Engineer: The target is a DUF3081 family protein from Ferrimonas: MRNQLDTRRLLQVYQKVCDLGVPGPQGYQFKGVLAWRDFDGYTLFLSDQVVTLTLLFHNRYQLDYPDGAALDQFLVRIEAVATAALTVKS

The starting antibody Fv, numbered sequentially along each chain, is: VH: EVQLLESGPELVRLGASVKVSCKASGYTFTDFLMYWVKQSHGKSLEWIGYIFPEYGTTSYNQKFKGKATLTVDKSSSTAFMHLNSLTSEDSAVYYCARSNRYGGRYAGMAYWGQGTSVTVSS VL: DIVMTQAAPSVPVTPGESVSISCRSSKSLDDSYGNTHLYWFLQRPGQSPQLLIYRVSNRASGVPDRFSGSGSGTAFTLRISKVEAEDVGVYYCMQGRDSPDTFGGGTKLDVK

Modelled complex:
Amino acid sequence: MRNQLDTRRLLQVYQKVCDLGVPGPQGYQFKGVLAWRDFDGYTLFLSDQVVTLTLLFHNRYQLDYPDGAALDQFLVRIEAVATAALTVKS
Amino acid sequence: EVQLLESGPELVRLGASVKVSCKASGYTFTDFLMYWVKQSHGKSLEWIGYIFPEYGTTSYNQKFKGKATLTVDKSSSTAFMHLNSLTSEDSAVYYCARSNRYGGRYAGMAYWGQGTSVTVSS
Amino acid sequence: DIVMTQAAPSVPVTPGESVSISCRSSKSLDDSYGNTHLYWFLQRPGQSPQLLIYRVSNRASGVPDRFSGSGSGTAFTLRISKVEAEDVGVYYCMQGRDSPDTFGGGTKLDVK
């Protein structure tokens, strides 16, 4: 991939969704971003329903998205979570 | 095998509404986006939008916002497009198309319905 | 909206010849992840569109090797080597970089 996201920031986003989000059937949700993990606990997921980012071992990730507009919107949502205040929301 | 079977031709009056259906088979309906595309006679293709059946999430071409409404019925594996306030400009063939992935990469509109002809008359 | 331009509305060809169909976009089709959102479709007379090429150069399943895509940024080409009679139809490019997705006006391949 030519333009890579910072995996440390992605892990922080994952943790923020889990810490600040509301629980649901798939995992936690915060600012339109869902976070969950697979059964073995080693693969982490972030999604806005349409776009899914999979965090893999060894600082790798994959993105599954239908078009450029969907990717752009997802990245905006990821940044909104990353910059969110630590104050918990109901 | 993946099949998308659209509803039959429609002859409708100016100002009326029409609902086109797209029945999917041969795959898990909720796993893939469903696109809708318009083709006016003798013209190119126009993207209307898509719906993700799992969540009901939609994305619309702004040109068709207010004209077209995309919905699904998960229990019947059917996607629907509702067109309101029909004018002669809405006369066209309308296609449903399913997204695909190849090797984990999105591959666009890979499977198409046979098309539904909508003719708007006075 | 991104405008997709296919300058040639029609190209005559004799079976066995090779042909190129051009497509230009009004804006780069590259995204920030490194993908380029350019697609090619064939619509044979009386049929639904068929996906040929996705993301510039990848052939869809079942599409013969004689079809190849190339290009970057704003300029793209579909090449058909050794054209066959079944290749008759209208070829459309489409971009998926910005919403809405938009199609070119089409290029008709007239196979003699």
């Amino acid at each position: 991939m030519r333009n890579q996201l910072d995996t440390r920031r992605l892990l922080q986003v994952y943790q923020k969704v889990c810490d600040l989000g509301v629980p649901g059937p798939q995992g936690y949700q915060f600012k339109g971003v869902l976070a969950w993990r697979d059964f073995d606990g080693y693969t982490l997921f972030l999604s806005d329903q349409v776009v899914t980012l999979t965090l893999l071992f060894h600082n790798r990730y994959q993105l599954d998205y239908p078009d450029g507009a969907a990717l752009d919107q997802f990245l905006v949502r990821i940044e909104a979570v990353a910059t969110a205040a630590l104050t918990v929301k109901s | 095998e993946v099949q998308l079977l659209e509803s039959g031709p429609e002859l409708v009056r100016l100002g009326a509404s029409v609902k086109v259906s797209c029945k999917a088979s041969g795959y898990t309906f909720t796993d893939f986006l469903m696109y809708w595309v318009k083709q006016s006679h003798g013209k190119s293709l126009e993207w209307i939008g898509y719906i993700f059946p799992e969540y009901g999430t939609t994305s619309y071409n702004q040109k068709f916002k207010g004209k077209a409404t995309l919905t699904v019925d998960k229990s019947s594996s059917t996607a629907f497009m509702h067109l309101n306030s029909l004018t002669s400009e809405d006369s066209a063939v309308y296609y449903c198309a399913r997204s695909n992935r190849y090797g984990g990469r999105y591959a666009g509109m890979a499977y198409w319905g046979q098309g539904t002809s909508v003719t708007v008359s006075s | 909206d991104i405008v997709m331009t296919q300058a040639a509305p029609s190209v005559p060809v004799t079976p066995g010849e090779s042909v190129s169909i051009s497509c230009r976009s009004s804006k780069s089709l590259d995204d920030s992840y490194g993908n380029t959102h350019l697609y090619w479709f064939l619509q044979r007379p009386g049929q639904s569109p068929q996906l040929l090429i996705y993301r510039v150069s990848n052939r869809a399943s079942g599409v013969p090797d004689r079809f190849s895509g190339s290009g970057s940024g704003t300029a793209f080409t579909l090449r058909i080597s050794k054209v066959e009679a079944e290749d008759v139809g209208v070829y459309y490019c489409m971009q998926g970089r910005d919403s809405p997705d938009t199609f070119g006006g089409g290029t008709k391949l007239d196979v003699k």

Analyst: Every structure and binding outcome here is computed, and none is measured.

Engineer: Is the effect of VH L33F on affinity positive, negative, or null?

Analyst: Negative, and the predicted loss is large. In the starting design, VH L33 in CDR-H1 rests against target P66. With phenylalanine there is no reliable model of the complex, so its contacts are unknown. The larger, rigid ring may not fit where leucine meets the proline.

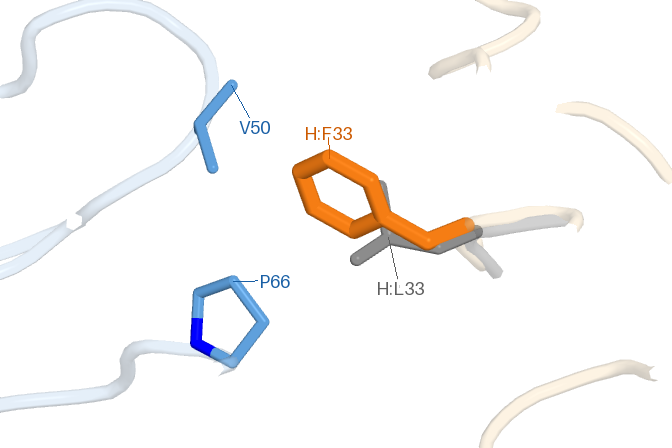
VH L33F overlaid on the earlier design's pose, with the old side chain gray, the new one orange, and target V50 and P66 blue. Only one of the repeated predictions is pictured each time, with dashes for its possible hydrogen bonds; some don't hold up in repeat predictions, and the text doesn't count them.

Engineer: Would VL D31W bind the target any differently from the starting design?

Analyst: Yes, it is predicted to bind far more weakly. VL D31 in CDR-L1 hydrogen-bonds to target Y65 and lies against Y65 and L71. The mutant cannot be placed with confidence, but a bulky indole is plausibly a poor substitute for a small hydrogen-bond acceptor.

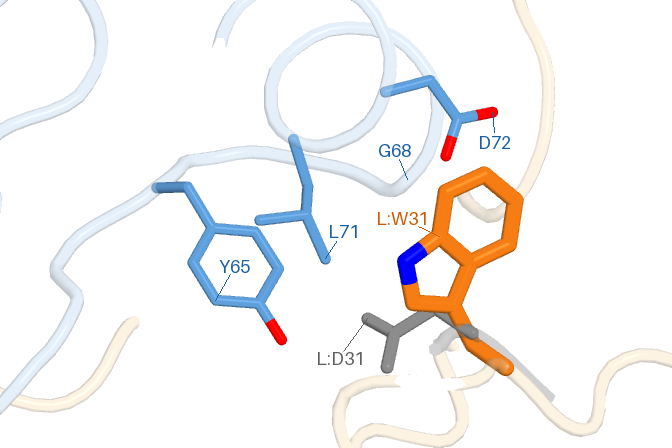
VL D31W overlaid on the earlier design's pose, beside target Y65, G68, L71 and D72.

Engineer: Can the VL D101K mutant out-bind the starting design?

Analyst: No, it falls short in the prediction. VL D101 in CDR-L3 sits near target D67, putting two negative charges together. Lysine replaces that pairing with a salt bridge and adds a hydrogen bond to the backbone of target P66. Both look favorable, so the contacts don't explain the loss.

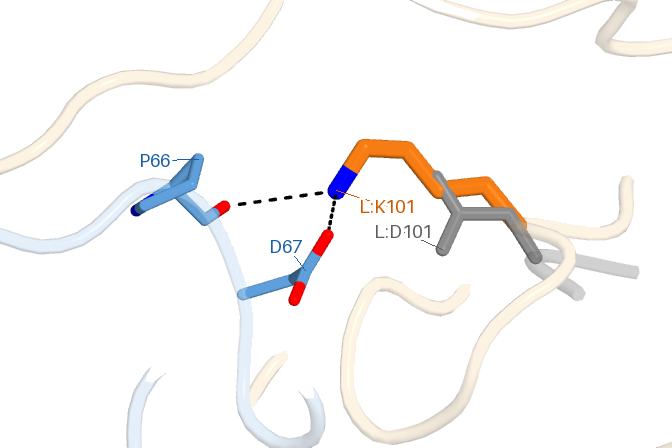
VL D101K with target P66 and D67.

Engineer: Is the VL D101E mutant predicted to bind the target more strongly?

Analyst: Yes, it appears to bind more strongly than the starting design. Glutamate keeps the negative charge near target D67. Its extra methylene might let the carboxylate settle more comfortably, though no new contact shows this. VL D101E is carried forward as the best design so far.

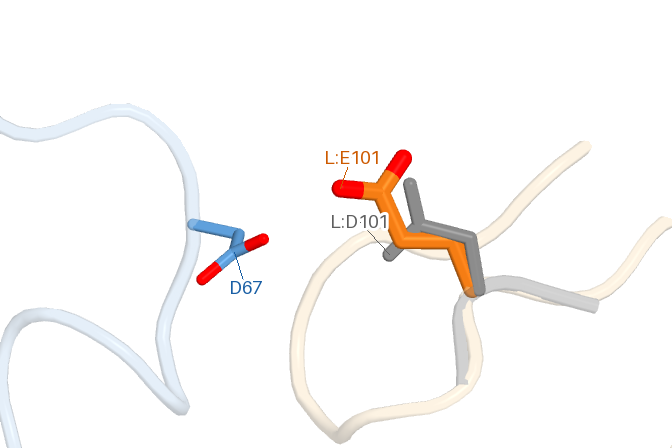
VL D101E with target D67.

Engineer: Estimate whether adding VL Y33F improves, impairs, or maintains binding.

Analyst: It likely maintains it. VL Y33 in CDR-L1 touches target Y61, L63 and Y65 and hydrogen-bonds to the L63 backbone. Phenylalanine loses that bond and the Y65 contact but picks up target Q4, L5, L71 and L75. Elsewhere, VH Y55 reaches target L34, and the hydrogen bond from VH T57 to target Q49 moves to that residue's backbone. Wider nonpolar packing may offset the missing hydroxyl. The mutation is not kept.

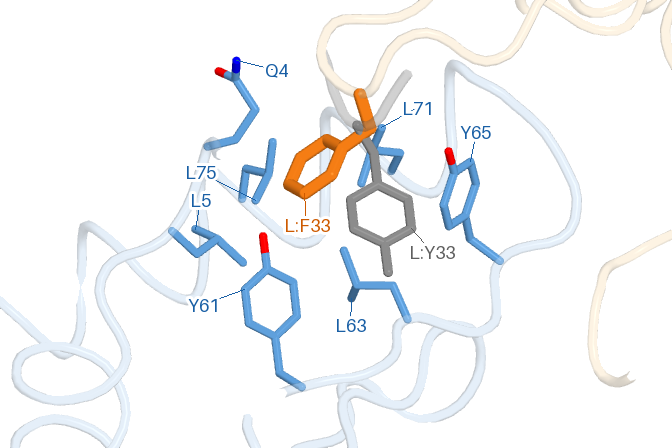
VL Y33F among target Q4, L5, Y61, L63, Y65, L71 and L75.

Engineer: If VL G96S were made, would you call the result a stronger or weaker binder?

Analyst: Much weaker than the best design so far, as modelled. VL G96 in CDR-L3 forms a backbone-to-backbone hydrogen bond with target G68. Serine keeps it, so the contacts don't account for the drop. The loop may need glycine's backbone freedom, or have no room for a side chain.

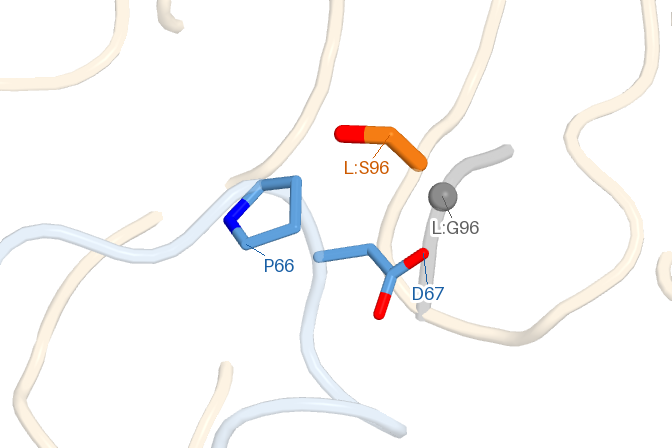
VL G96S near target P66 and D67.

Engineer: With VL D101E in place, is the effect of VL D31W positive, negative, or null?

Analyst: Strongly negative in the prediction, as before. The aspartate that bonds to target Y65 and touches L71 is gone, and again no dependable pose emerges. The gain from VL E101 does not rescue this mutation.

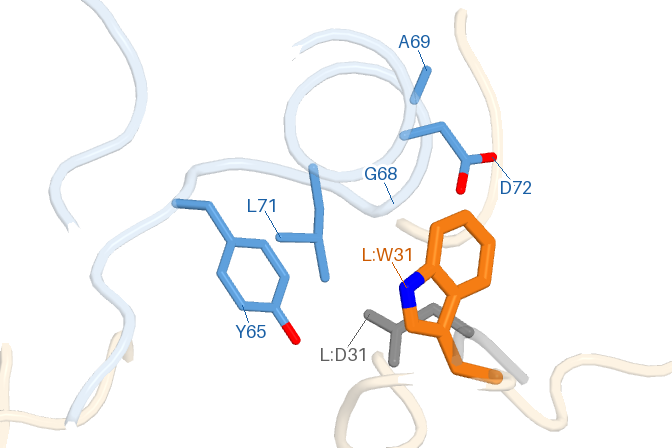
VL D31W with target Y65, G68, A69, L71 and D72.

Engineer: Would VL Y33M bind any differently from the best design so far?

Analyst: Yes, it is predicted to bind more strongly. Methionine gives up tyrosine's hydrogen bond to the target L63 backbone and its contacts with Y61 and Y65, settling among L5, L63 and L71. A flexible nonpolar chain may fit these leucines better than either aromatic ring. VL E101 also gains contact with target D67, and the VH T57 bond shifts to the backbone of target Q49. VL Y33M is kept alongside VL D101E.

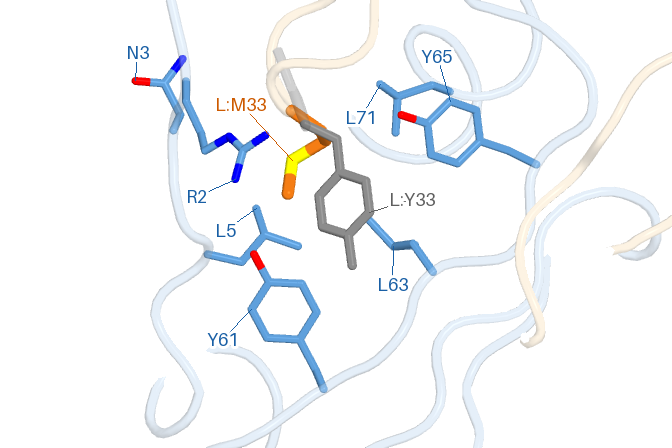
VL Y33M among target R2, N3, L5, Y61, L63, Y65 and L71.

Engineer: Can the VH Y102I mutant out-bind that design?

Analyst: Yes, the prediction says it can. Neither tyrosine nor isoleucine at this CDR-H3 position makes lasting contact with the target. However, VL R97 gains a backbone-to-backbone hydrogen bond with target G68, so the benefit may be indirect, through how the loops sit together. VH Y102I joins the best design so far.

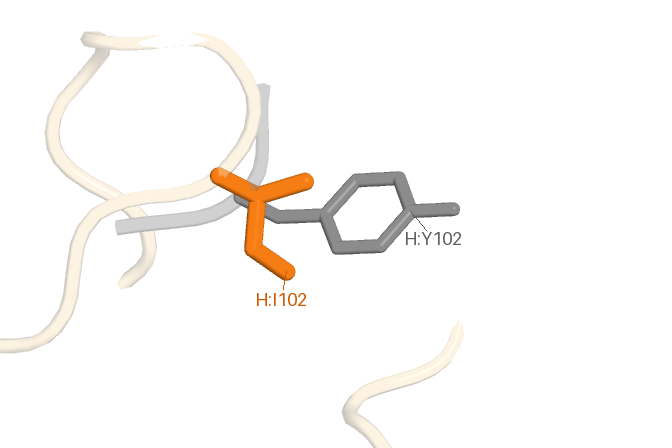
VH Y102I, with no target residue near enough to draw.

Engineer: Is the VH F52Q mutant predicted to bind more strongly?

Analyst: No, it appears comparable. VH F52 in CDR-H2 lies against target Q49 and V50, whereas glutamine only grazes Q49. Meanwhile, the VH T57 hydrogen bond moves from the backbone of target Q49 to its side chain. The ring's packing may contribute little, or the rearrangement may compensate. Phenylalanine stays.

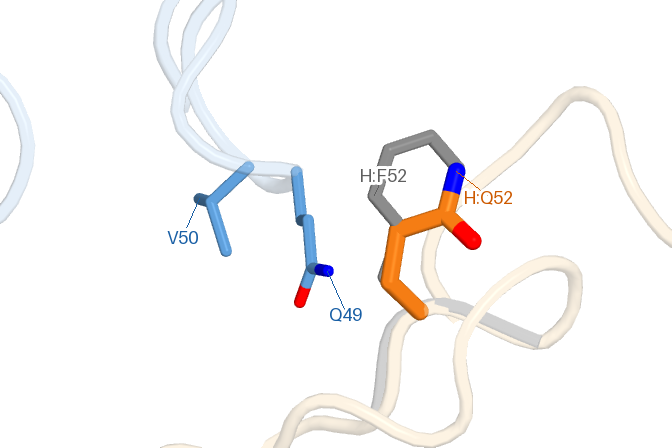
VH F52Q with target Q49 and V50.

Engineer: Do you expect VL D31V to improve, impair, or maintain binding?

Analyst: I expect it to impair binding severely. Valine could in principle touch target Y65 and L71 as aspartate does, but its side chain cannot hydrogen-bond to Y65. No trustworthy pose is available to inspect. Since small and large nonpolar replacements both fare badly, the lost polar interaction is a likelier cause than bulk alone.

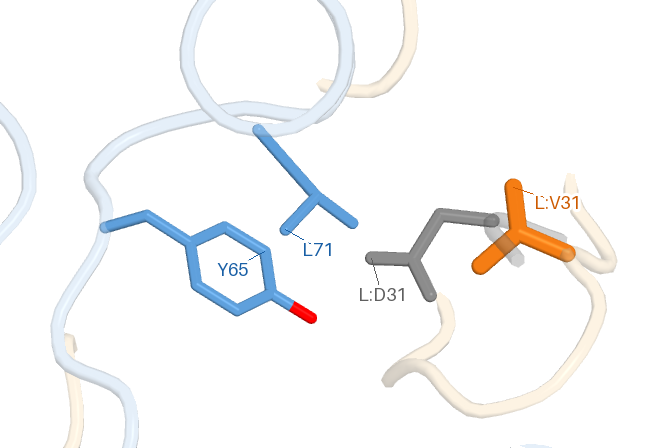
VL D31V overlaid on the earlier design's pose, beside target Y65 and L71.

Engineer: With VL E101K, would you call the result a stronger or weaker binder?

Analyst: Weaker, by prediction. Glutamate touches target D67 despite their like charges, and lysine makes a salt bridge there. VH Y106 gains contact with target D64, but VH Y50 loses target V50 and P66, and VH Y55 loses target L34. That lost packing may contribute, though lysine also falls behind aspartate without such losses, so the underlying cause is unclear.

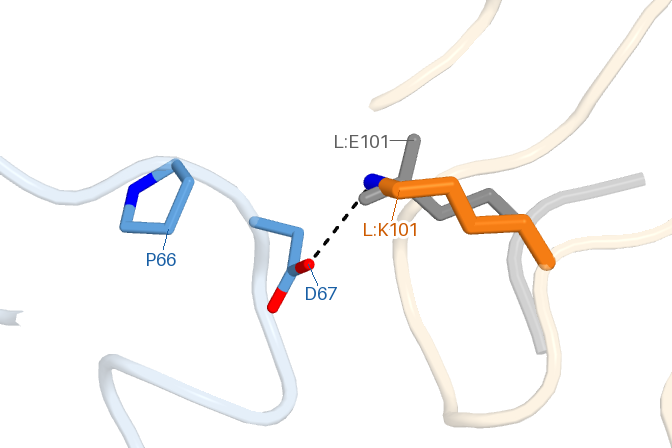
VL E101K with target P66 and D67.

Engineer: Is the effect of VH Y55L on affinity positive, negative, or null?

Analyst: Negative, by a wide computed margin. VH Y55 in CDR-H2 hydrogen-bonds to target Q26 and spreads across Q26, L34 and Q49. Leucine retains only the Q49 contact. VH F52 also loses target V50, VL E101 loses its packing against target D67, and the VH T57 bond switches to the side chain of target Q49. Leucine probably lacks both the reach and the polar group this site favors.

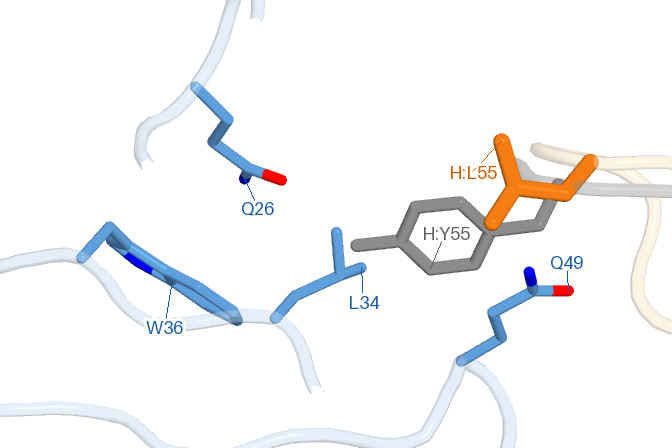
VH Y55L with target Q26, L34, W36 and Q49.

Engineer: Would VH Y55W bind any differently from the best design so far?

Analyst: No, essentially no differently in the model. Like tyrosine, tryptophan hydrogen-bonds to target Q26 and covers L34 and Q49, although VH F52 loses contact with target Q49. Taken with the leucine mutant, this suggests that a hydrogen-bonding aromatic suits the position, without separating the ring's role from the bond's. Tyrosine stays.

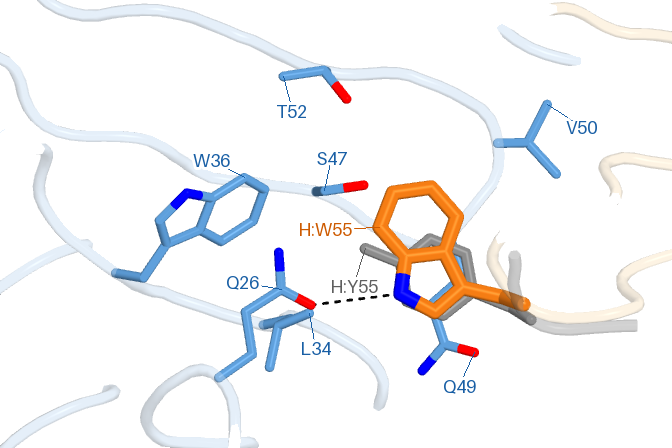
VH Y55W with target Q26, L34, W36, S47, Q49, V50 and T52.

Engineer: Can the VL S32D mutant out-bind the best design so far?

Analyst: No, it is predicted to fall far short. VL S32 in CDR-L1 only brushes target N3, L71 and L75, and aspartate keeps just the faint N3 contact. Such light contacts hardly explain so large a loss. An added charge may be costly near those leucines and next to the already negative VL D31.

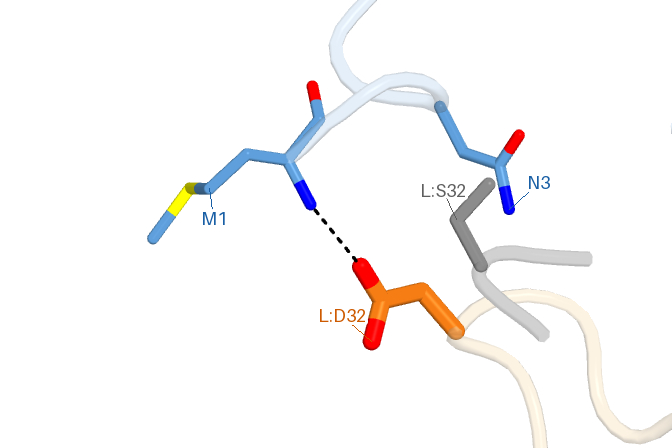
VL S32D, with the old binder overlaid on the new pose, beside target M1 and N3.

Engineer: Is the VL N35P mutant predicted to bind more strongly?

Analyst: No, it appears to bind far more weakly. VL N35 in CDR-L1 hydrogen-bonds to target Y65, as VL D31 does. The mutant's placement is too uncertain to assign contacts. Proline removes the side-chain amide and constrains the backbone, and either could be responsible.

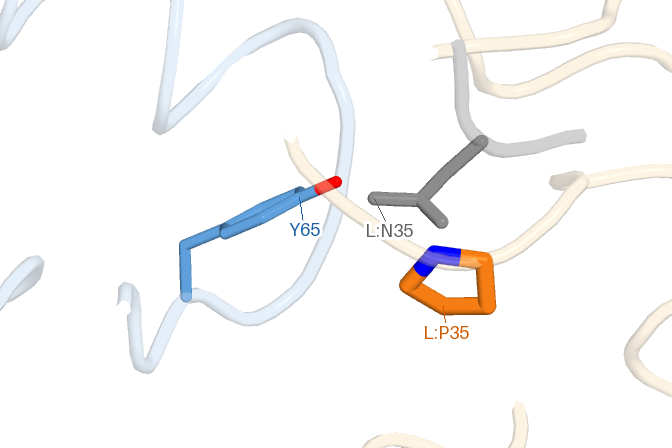
VL N35P with target Y65.

Engineer: Which design comes out best overall?

Analyst: The one carrying VL D101E + VL Y33M + VH Y102I. Its interface is modelled with confidence, and it is predicted to bind far better than the starting design. Its sequence is: VH: EVQLLESGPELVRLGASVKVSCKASGYTFTDFLMYWVKQSHGKSLEWIGYIFPEYGTTSYNQKFKGKATLTVDKSSSTAFMHLNSLTSEDSAVYYCARSNRIGGRYAGMAYWGQGTSVTVSS VL: DIVMTQAAPSVPVTPGESVSISCRSSKSLDDSMGNTHLYWFLQRPGQSPQLLIYRVSNRASGVPDRFSGSGSGTAFTLRISKVEAEDVGVYYCMQGRDSPETFGGGTKLDVK

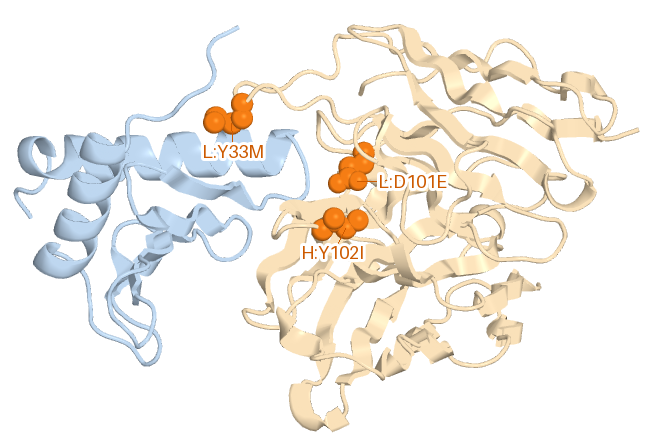
The whole final complex, with the target pale blue, the binder pale orange, and the side chains that differ from the start as orange spheres.

Engineer: What does this target want from a binder?

Analyst: The predictions favor a binder built around the target stretch from L63 to D72. Target Y65 takes hydrogen bonds from short polar side chains, VL D31 and N35. The neighboring target leucines L5, L63 and L71 favor flexible, nonpolar methionine at VL 33. Target P66 suits leucine at VH 33, and the target G68 backbone pairs with glycine at VL 96. At a second patch, target Q26, L34 and Q49 favor tyrosine or tryptophan at VH 55, while VH 52 tolerates glutamine.

Glutamate is the preferred residue of those tried at VL 101, and isoleucine at VH 102 seems to help indirectly. Salt bridges from VH R101 to target D64 and from VL R97 to target D72 are also present, as is packing by VH Y50, VH Y106 and VL H37, but no mutant tests their worth.

The predictions argue against phenylalanine at VH 33, serine at VL 96, nonpolar residues at VL 31, aspartate at VL 32, proline at VL 35 and leucine at VH 55. They also disfavor lysine at VL 101, however attractive its salt bridge to target D67 looks.